Nanobody design against a Bacillales HTH LytTR-type domain-containing protein

The target is an HTH LytTR-type domain-containing protein from Bacillales.

Target sequence: MIEQIKQNYISLIGLKEETTYSLIADDLYYIESVDSKTFIYDENHVYESNKKLYELEKLLESTHFIRISKNLIVNTMYVDHVRALFNGRFEATLTNGEKVIVNRHYAKSFKEKFLK

Starting nanobody, numbered sequentially along the chain: EVQLVESGGGLVQPGGSLRLSCVGSGRTFDIDAMGWYRQAPGQEPEFLARIRSRSIGLYADSVKGRFTISRDLAKSTVYLQMDYLKPEDTAVYYCNAEVDDEPDDAWGQGTQVTVSS

In silico complex, binder last:
């Protein structure tokens, strides 16, 4: 039963302090590319992924995750509120207080995903 | 244009502490994230830490537990608190910023940190 229920959610592999974790996508806040490496954030921790940002974007395409800039994918489940900025950009404040910027080229797709 | 100016480097004994500051100016509203790198003579630049707003910092394994990054968004300033410094931490420390819609990061000119008896 539990194994079959897991079939309806997505898990990602994350590395932290030489330990490998299975991370449930719905618990994750955002994913970013930094210095050619990919990092996955939950509410309070960061993990390294062995996948590129575009690979994770594809794995997460059926979820509430959406690309919001060249280097950043956000889980819209954890967006608390959004504030308009200049030049068609948005500031999204996550439920843990983190603020991320939605680039103007991604704003339309972000709003479609967030407002669903 | 974003300009970055580092400060706080200097000479310190092993086991000591330093706090680096980096102040941004110009188009600071467009800064998405700020971070720190270092480069020792004859070595490739090394990523140290990065932060977007004021929450979780990302750290290289070599400095976890000893270095703490923080950011004051109102002052467009990022800090690097460096504790338990070792001779191998000797390097020029560079601040950088990811600027929205720019292909390249902005970089400071660097500040020297020397850890020696």
């Amino acid at each position: 039963m539990i194994e079959q229920i897991k079939q309806n959610y997505i898990s990602l592999i994350g590395l932290k302090e030489e330990t490998t974790y299975s991370l449930i996508a719905d618990d994750l806040y955002y994913i970013e590319s930094v210095d050619s490496k990919t990092f996955i954030y939950d509410e309070n921790h960061v993990y390294e992924s062995n996948k590129k940002l575009y690979e994770l974007e594809k794995l997460l395409e059926s979820t509430h995750f959406i690309r919001i800039s060249k280097n950043l994918i956000v889980n819209t489940m954890y967006v608390d509120h959004v504030r308009a900025l200049f030049n068609g950009r948005f500031e999204a404040t996550l439920t843990n207080g983190e603020k991320v910027i939605v680039n103007r080229h991604y704003a339309k797709s972000f709003k479609e995903k967030f407002l669903k | 244009e974003v300009q970055l100016v580092e400060s706080g480097g200097g000479l310190v004994q092993p086991g000591g502490s330093l706090r680096l500051s980096c102040v941004g100016s110009g188009r600071t509203f467009d800064i998405d994230a700020m971070g720190w790198y270092r480069q020792a003579p004859g070595q490739e630049p090394e990523f140290l830490a990065r932060i977007r707003s004021r929450s979780i910092g990302l750290y290289a394994d070599s400095v976890k537990g000893r270095f703490t990054i923080s950011r004051d968004l109102a002052k467009s300033t990022v800090y690097l608190q460096m504790d338990y410094l070792k001779p191998e931490d000797t390097a020029v420390y560079y601040c950088n910023a990811e600027v929205d819609d720019e292909p390249d990061d902005a970089w400071g000119q660097g500040t020297q940190v020397t850890v020696s008896s």

All structures here are computed, and each outcome comes from comparing modelled interfaces rather than from measurement.

The F29S edit in CDR1 leaves predicted affinity about the same. The binder's Phe29 rests against target Leu85, whereas serine only grazes target Arg89. Losing the ring costs nothing apparent, which suggests that this hydrophobic contact contributes little. The starting design stays in place.

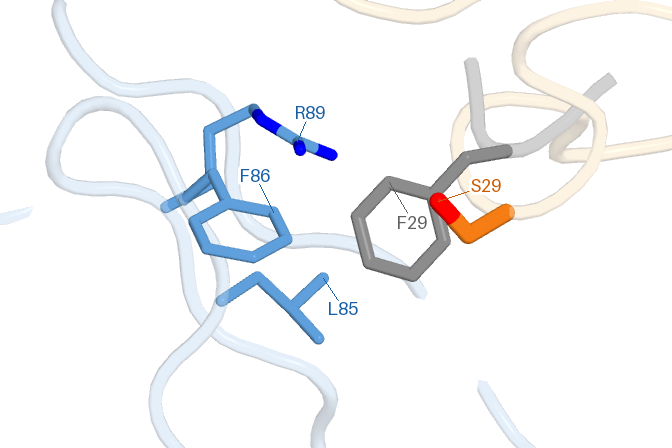
F29S beside target Leu85, Phe86 and Arg89, with the old side chain in gray, the new one in orange and target residues in blue. Here and below, any dashes link polar atoms that lie close in one sampled model; only those that persist from model to model count as bonds in the text.

With R52V in CDR2, predicted affinity falls sharply. The binder's Arg52 forms a salt bridge with target Glu32 and lies against target Leu72, both on strands. Valine is short and uncharged, so it probably cannot serve either partner. The variant cannot be placed reliably on the target and is dropped.

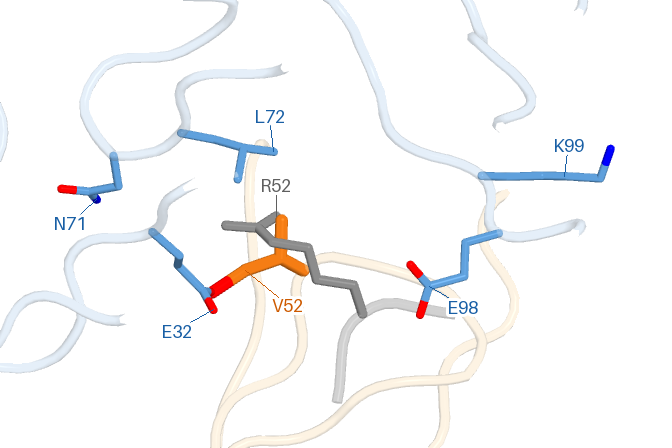
R52V with target Glu32, Asn71, Leu72, Glu98 and Lys99.

The CDR2 variant S53T/R54G/S55G is a better predicted binder. The binder's Ser53 and Ser55 hydrogen-bond to target Glu98, Ser53 also bonds to the backbone of target Lys99, and Arg54 has no steady partner. The new threonine and glycines only brush these target residues. Elsewhere, binder Asp101 gains a hydrogen bond to target His105, while binder Ile56 leaves target Tyr41 and Asn44. With so much contact lost, the improvement is hard to explain, although glycine may let the loop settle more easily. All three edits are carried forward as the best design so far.

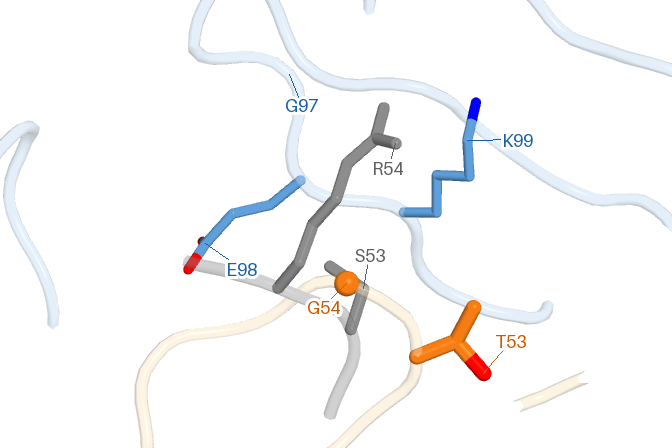
S53T and R54G near target Gly97, Glu98 and Lys99.

F29R/L58F/D104T is expected to reduce affinity greatly, and its position on the target is uncertain. In the best design so far, Phe29 makes a backbone hydrogen bond to target Arg89, Leu58 in CDR2 sits against target Val34 and Phe39, and Asp104 in CDR3 has no steady contact. A ring at 58 may crowd that hydrophobic patch, or an arginine at 29 may repel target Arg89, but the effects cannot be separated. None of the edits is kept.

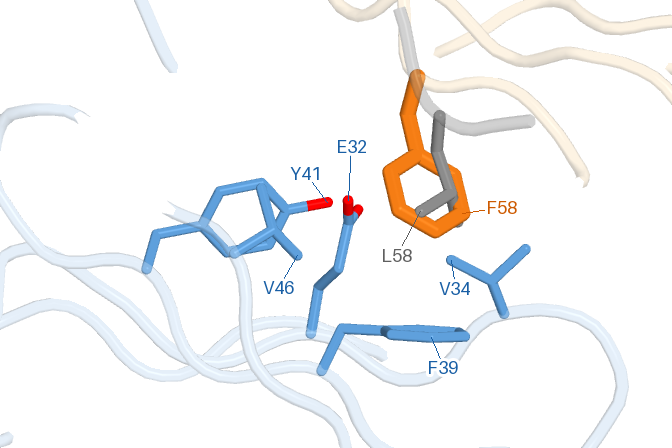
L58F among target Glu32, Val34, Phe39, Tyr41 and Val46.

Predicted affinity falls with E98D/P103E in CDR3. The binder's Glu98 lies along target Lys70, and the shorter aspartate only skims that lysine and its neighbor Asn71. The new Glu103 makes a backbone hydrogen bond to target Lys70, which proline scarcely reaches. Meanwhile, the hydrogen bonds from binder Phe29 to target Arg89 and from binder Asp101 to target His105 disappear. Either edit could be responsible, and the pair is set aside.

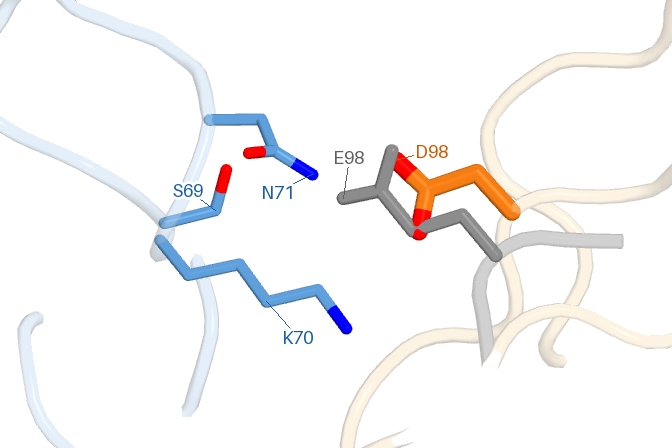
E98D next to target Ser69, Lys70 and Asn71.

F29S, now on the design with the edited CDR2, makes no real difference to predicted affinity. Serine keeps the backbone hydrogen bond to target Arg89 and adds one to target Asn87. Binder Asp30 gains a hydrogen bond to that asparagine and a salt bridge with target Arg104. Against this, binder Arg27 comes close to the like-charged Arg104, binder Arg50 loses its salt bridge with target Glu32, and binder Asp101 releases target His105. Gains and losses seem to cancel, and Phe29 stays.

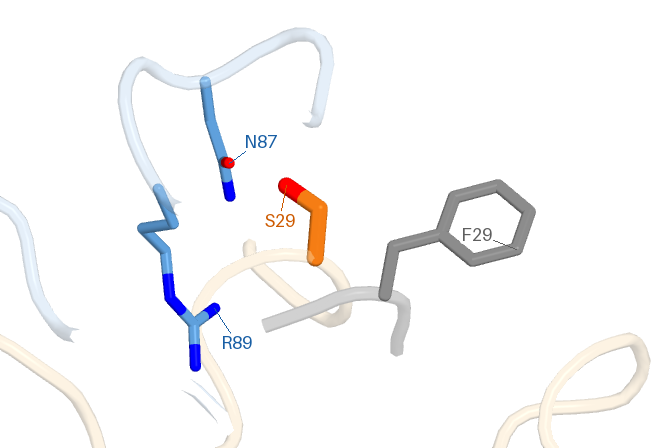
F29S with target Asn87 and Arg89.

R50N/L58F/D101N is a far poorer predicted binder, with no dependable placement. The binder's Arg50 in CDR2 pairs with target Glu32 and leans on target Val34. Its Asp101 pairs with target Arg104 and hydrogen-bonds to target Asn103 and His105. Asparagine can form neither salt bridge, so the variant plausibly loses two separate anchors while also enlarging Leu58. It is discarded.

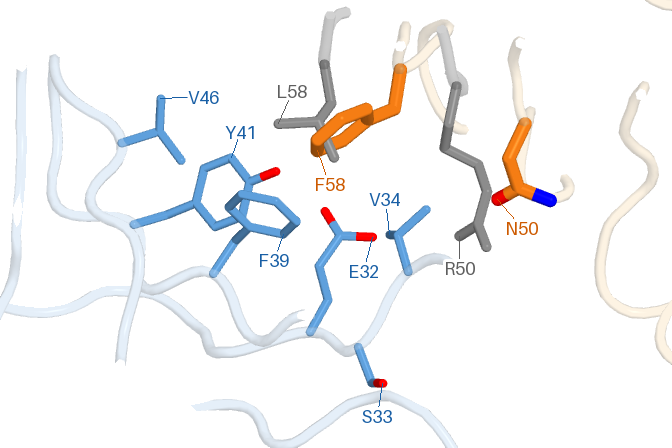
L58F and R50N facing target Glu32, Val34, Phe39, Tyr41 and Val46.

L58V/D101N/D104V lowers predicted affinity, and the nanobody shifts on the target. Valine at 58 meets target Phe39, Tyr41 and Val46 but gives up Val34. Asn101 holds none of the aspartate's contacts with target Asn103, Arg104 and His105, and position 104 of the binder still has no steady partner. The framework's Tyr37 also loses target Asp35. The missing charge at 101 is a likely contributor, though it is not isolated, and the edits are not retained.

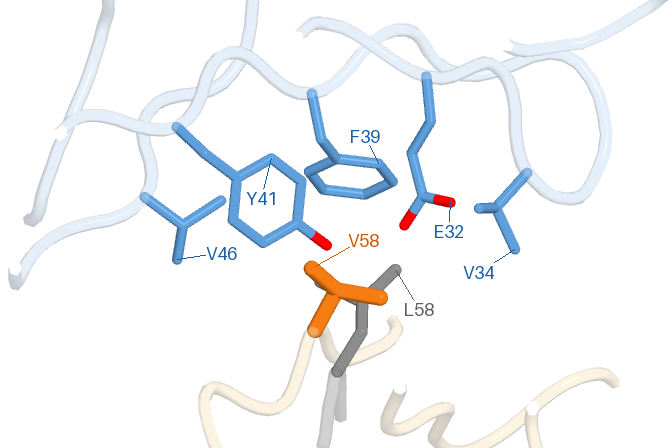
L58V among target Glu32, Val34, Phe39, Tyr41 and Val46.

On its own, E98D is expected to reduce affinity. Aspartate again only grazes target Lys70 and Asn71. CDR2 picks up contacts with target Tyr30, Tyr41 and Lys99, but hydrogen bonds to target Arg89, Asp35 and His105 are lost. Since the charge is unchanged, the longer reach of the binder's Glu98 appears to matter, and it stays. This edit could also account for the decline of E98D/P103E.

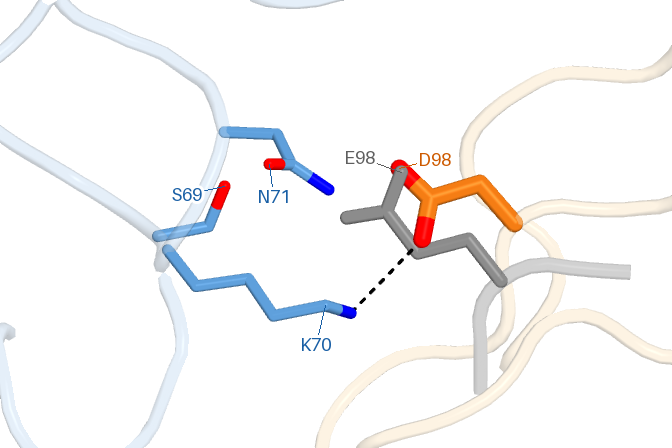
E98D beside target Ser69, Lys70 and Asn71.

Predicted affinity drops steeply for R50S/L58V/D100Y, and the model finds no convincing fit. The binder's Asp100 in CDR3 forms a salt bridge with target Arg89 and a hydrogen bond with target Asn103. Tyrosine removes that charge and adds bulk, serine at 50 cannot form the salt bridge to target Glu32, and Leu58 shrinks beside target Val34 and Phe39. The two lost charges are reasonable suspects. The best design so far is unchanged.

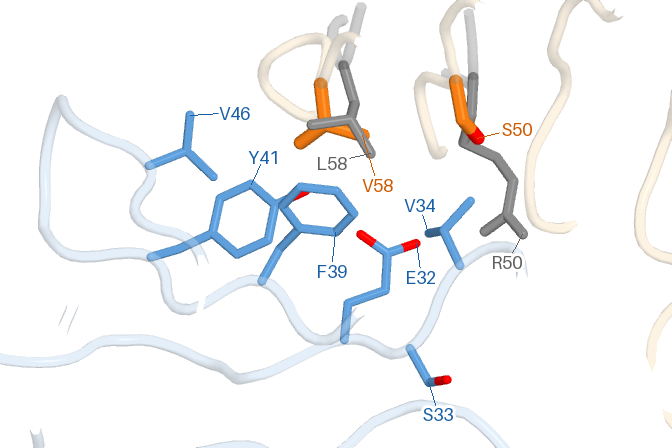
L58V and R50S near target Glu32, Val34, Phe39, Tyr41 and Val46.

R50S/G55E/E102Y also gives a much poorer predicted binder that lacks a reliable orientation. Besides removing the binder's Arg50, it puts a negative charge at 55, close to target Glu98, and replaces Glu102, whose backbone bonds to target Lys70. Every variant lacking Arg50 fares badly, consistent with a need for positive charge opposite target Glu32, but each carries other edits too. This one is also dropped.

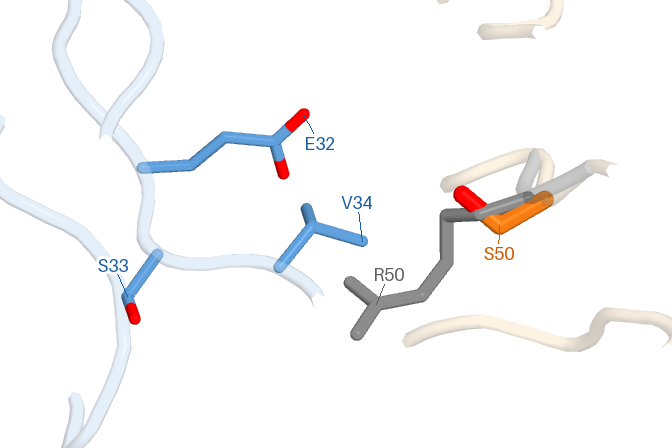
R50S, overlaid on the earlier design's pose, with target Glu32, Ser33 and Val34.

For R52Y/D100Q/D101M, the fall in predicted affinity is large and the placement doubtful. The edits neutralize the binder's partners for target Glu32, Arg89 and Arg104 at once. Given the result with R52V, losing Arg52 might be enough, so the variant says little about the two aspartates individually. All three original residues remain.

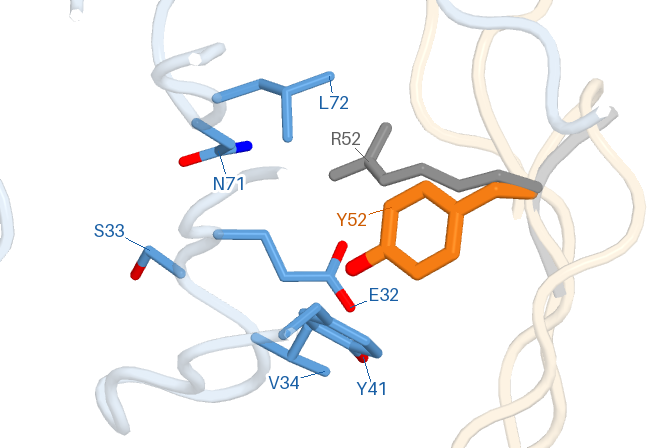
R52Y, overlaid on the earlier design's pose, with target Glu32, Val34, Tyr41, Asn71 and Leu72.

M34V/D104P is expected to enhance affinity. Neither binder position, 34 in CDR1 or 104 in CDR3, contacts the target steadily before or after, yet the nanobody shifts. Its Arg52 gains target Tyr30, Ile56 gains target Tyr41 and Leu58 gains target Val46, while Phe29 leaves target Arg89 and Tyr37 leaves target Asp35. The effect is presumably indirect, with proline perhaps restraining CDR3 or valine adjusting the packing beneath the loops. Both edits join the best design so far.

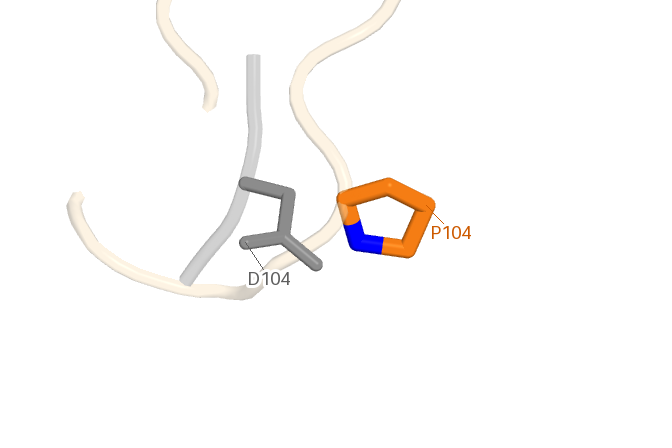
D104P with the old binder laid onto the new pose and no target residue close enough to draw.

G54D/I56R/V99E makes predicted affinity fall a long way, leaving no trustworthy model of the complex. The binder's Ile56 nestles against target Tyr41 and Val46, a hydrophobic site that may suit arginine poorly. Aspartate at 54 would bring a like charge toward target Glu98. The binder's Val99 only brushes target Arg89, so the role of glutamate there is unclear. None of these edits is adopted.

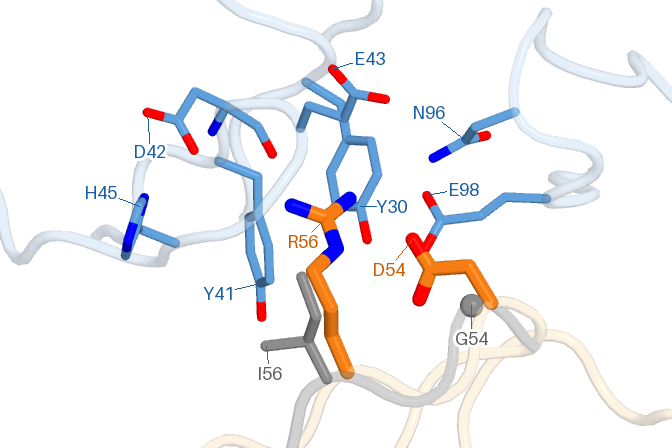
I56R and G54D, overlaid on the earlier design's pose, with target Tyr30, Tyr41, Glu43, His45 and Glu98.

Applied to the design carrying Val34 and Pro104, F29S is a far poorer predicted binder and cannot be positioned with any certainty. The binder's Phe29 has no steady target contact here, so contacts do not explain the result. The ring might support CDR1 in a way that matters only in this background. Phe29 is kept, and an edit that was neutral earlier evidently need not stay neutral.

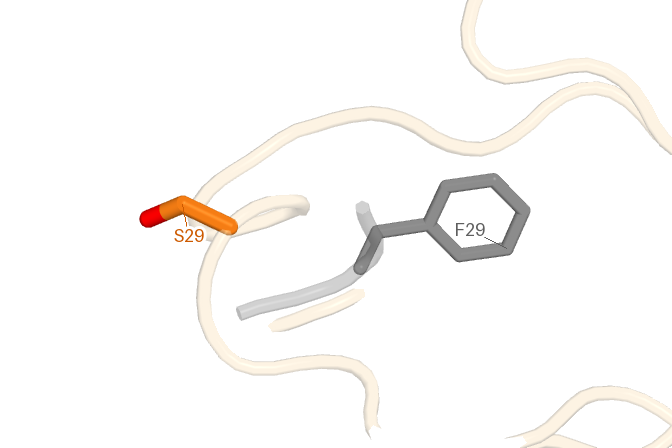
F29S, overlaid on the earlier design's pose, with no target residue close enough to draw.

R52K is expected to reduce affinity severely, and the variant has no well-defined binding mode. The binder's Arg52 now lies against target Tyr30 and Leu72 while pairing with target Glu32. Lysine keeps the charge but lacks the flat guanidinium group and its range of hydrogen bonds. Together with R52V, this suggests that the site needs arginine's shape as well as its charge, and Arg52 stays.

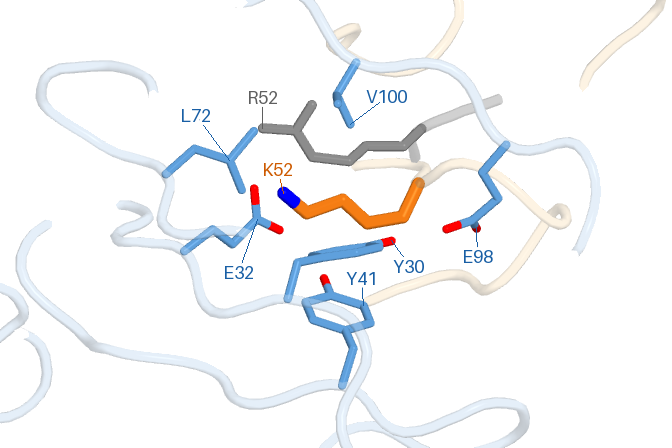
R52K, overlaid on the earlier design's pose, with target Tyr30, Glu32, Tyr41, Leu72 and Glu98.

Predicted affinity rises with P103E alone. The binder's Pro103 has no steady contact, whereas glutamate forms a salt bridge with target Arg89 and lies against target Phe86. Binder Val99 also reaches that phenylalanine, binder Ile31 gains target Leu85, and binder Leu58 gains target Tyr41. A long acidic side chain seems well suited to an arginine beside an aromatic ring. In the earlier E98D/P103E variant it met target Lys70 instead, so its value may depend on the shifted pose. The edit is carried forward.

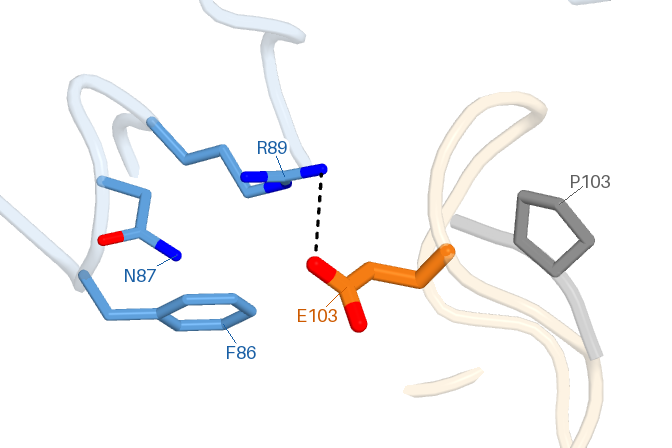
P103E, with the old binder laid onto the new pose, beside target Phe86, Asn87 and Arg89.

G54S leaves predicted affinity essentially level. Where the binder's glycine hardly reaches target Glu98, serine hydrogen-bonds to it, and binder Thr53 adds bonds to target Gly97 and Glu98. However, binder Ile31, Arg52 and Ile56 lose contact with target Glu91, Leu72 and His45, respectively. The added hydrogen bonds apparently do no more than offset the lost packing, so Gly54 remains.

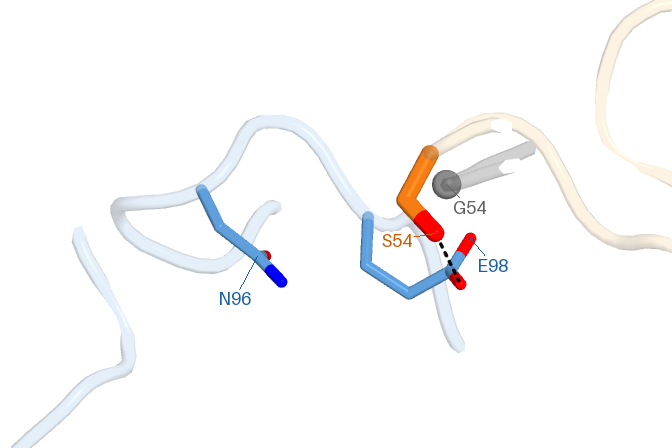
G54S with target Asn96 and Glu98.

The best design overall carries M34V/S53T/R54G/S55G/P103E/D104P. It is a far better predicted binder than the start, and its interface is modelled with confidence.

Final sequence: EVQLVESGGGLVQPGGSLRLSCVGSGRTFDIDAVGWYRQAPGQEPEFLARIRTGGIGLYADSVKGRFTISRDLAKSTVYLQMDYLKPEDTAVYYCNAEVDDEEPDAWGQGTQVTVSS

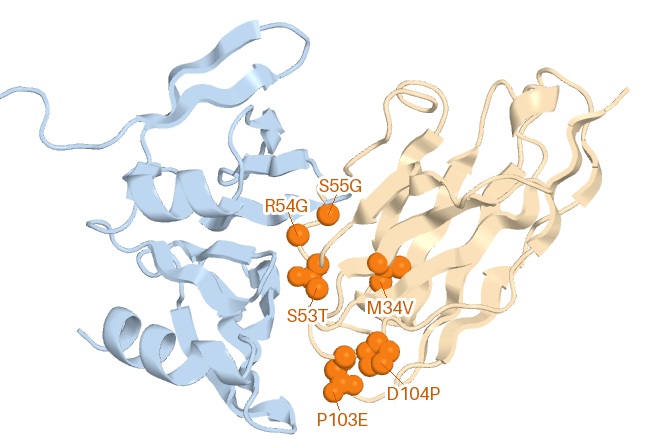
The whole final complex, with the target in pale blue, the binder in pale orange and side chains that differ from the start as orange spheres.

The predictions favor a binder that offers positive charge to target Glu32 through Arg50 and Arg52. The evidence is clearest at 52, where even lysine does not substitute. Next to these, the binder's Phe47, Ile56 and Leu58 cover the hydrophobic surface of target Val34, Phe39, Tyr41 and Val46. Aliphatic side chains appear to suit 56 and 58, although alternatives were tried only alongside other edits. The binder's Ile31 and Val99 provide further nonpolar contact with target Leu85, Phe86 and Ile101.

In CDR3, the predictions favor acidic side chains. In the final model, binder Asp100, Glu102 and Glu103 pair with target Arg89. Glu102 also engages target Asn103, Arg104 and His105, while binder Asp101 now meets target Lys70. Thr53, Gly54, Gly55, Val34 and Pro104 of the binder are favored in the combinations tried, without individual credit.

The predictions argue against replacing Arg52, shortening the binder's Glu98, or removing several interface charges together. Extra hydrogen bonds to target Glu98 bring no predicted gain, and a residue without a target contact, such as the binder's Phe29, is not necessarily free to change.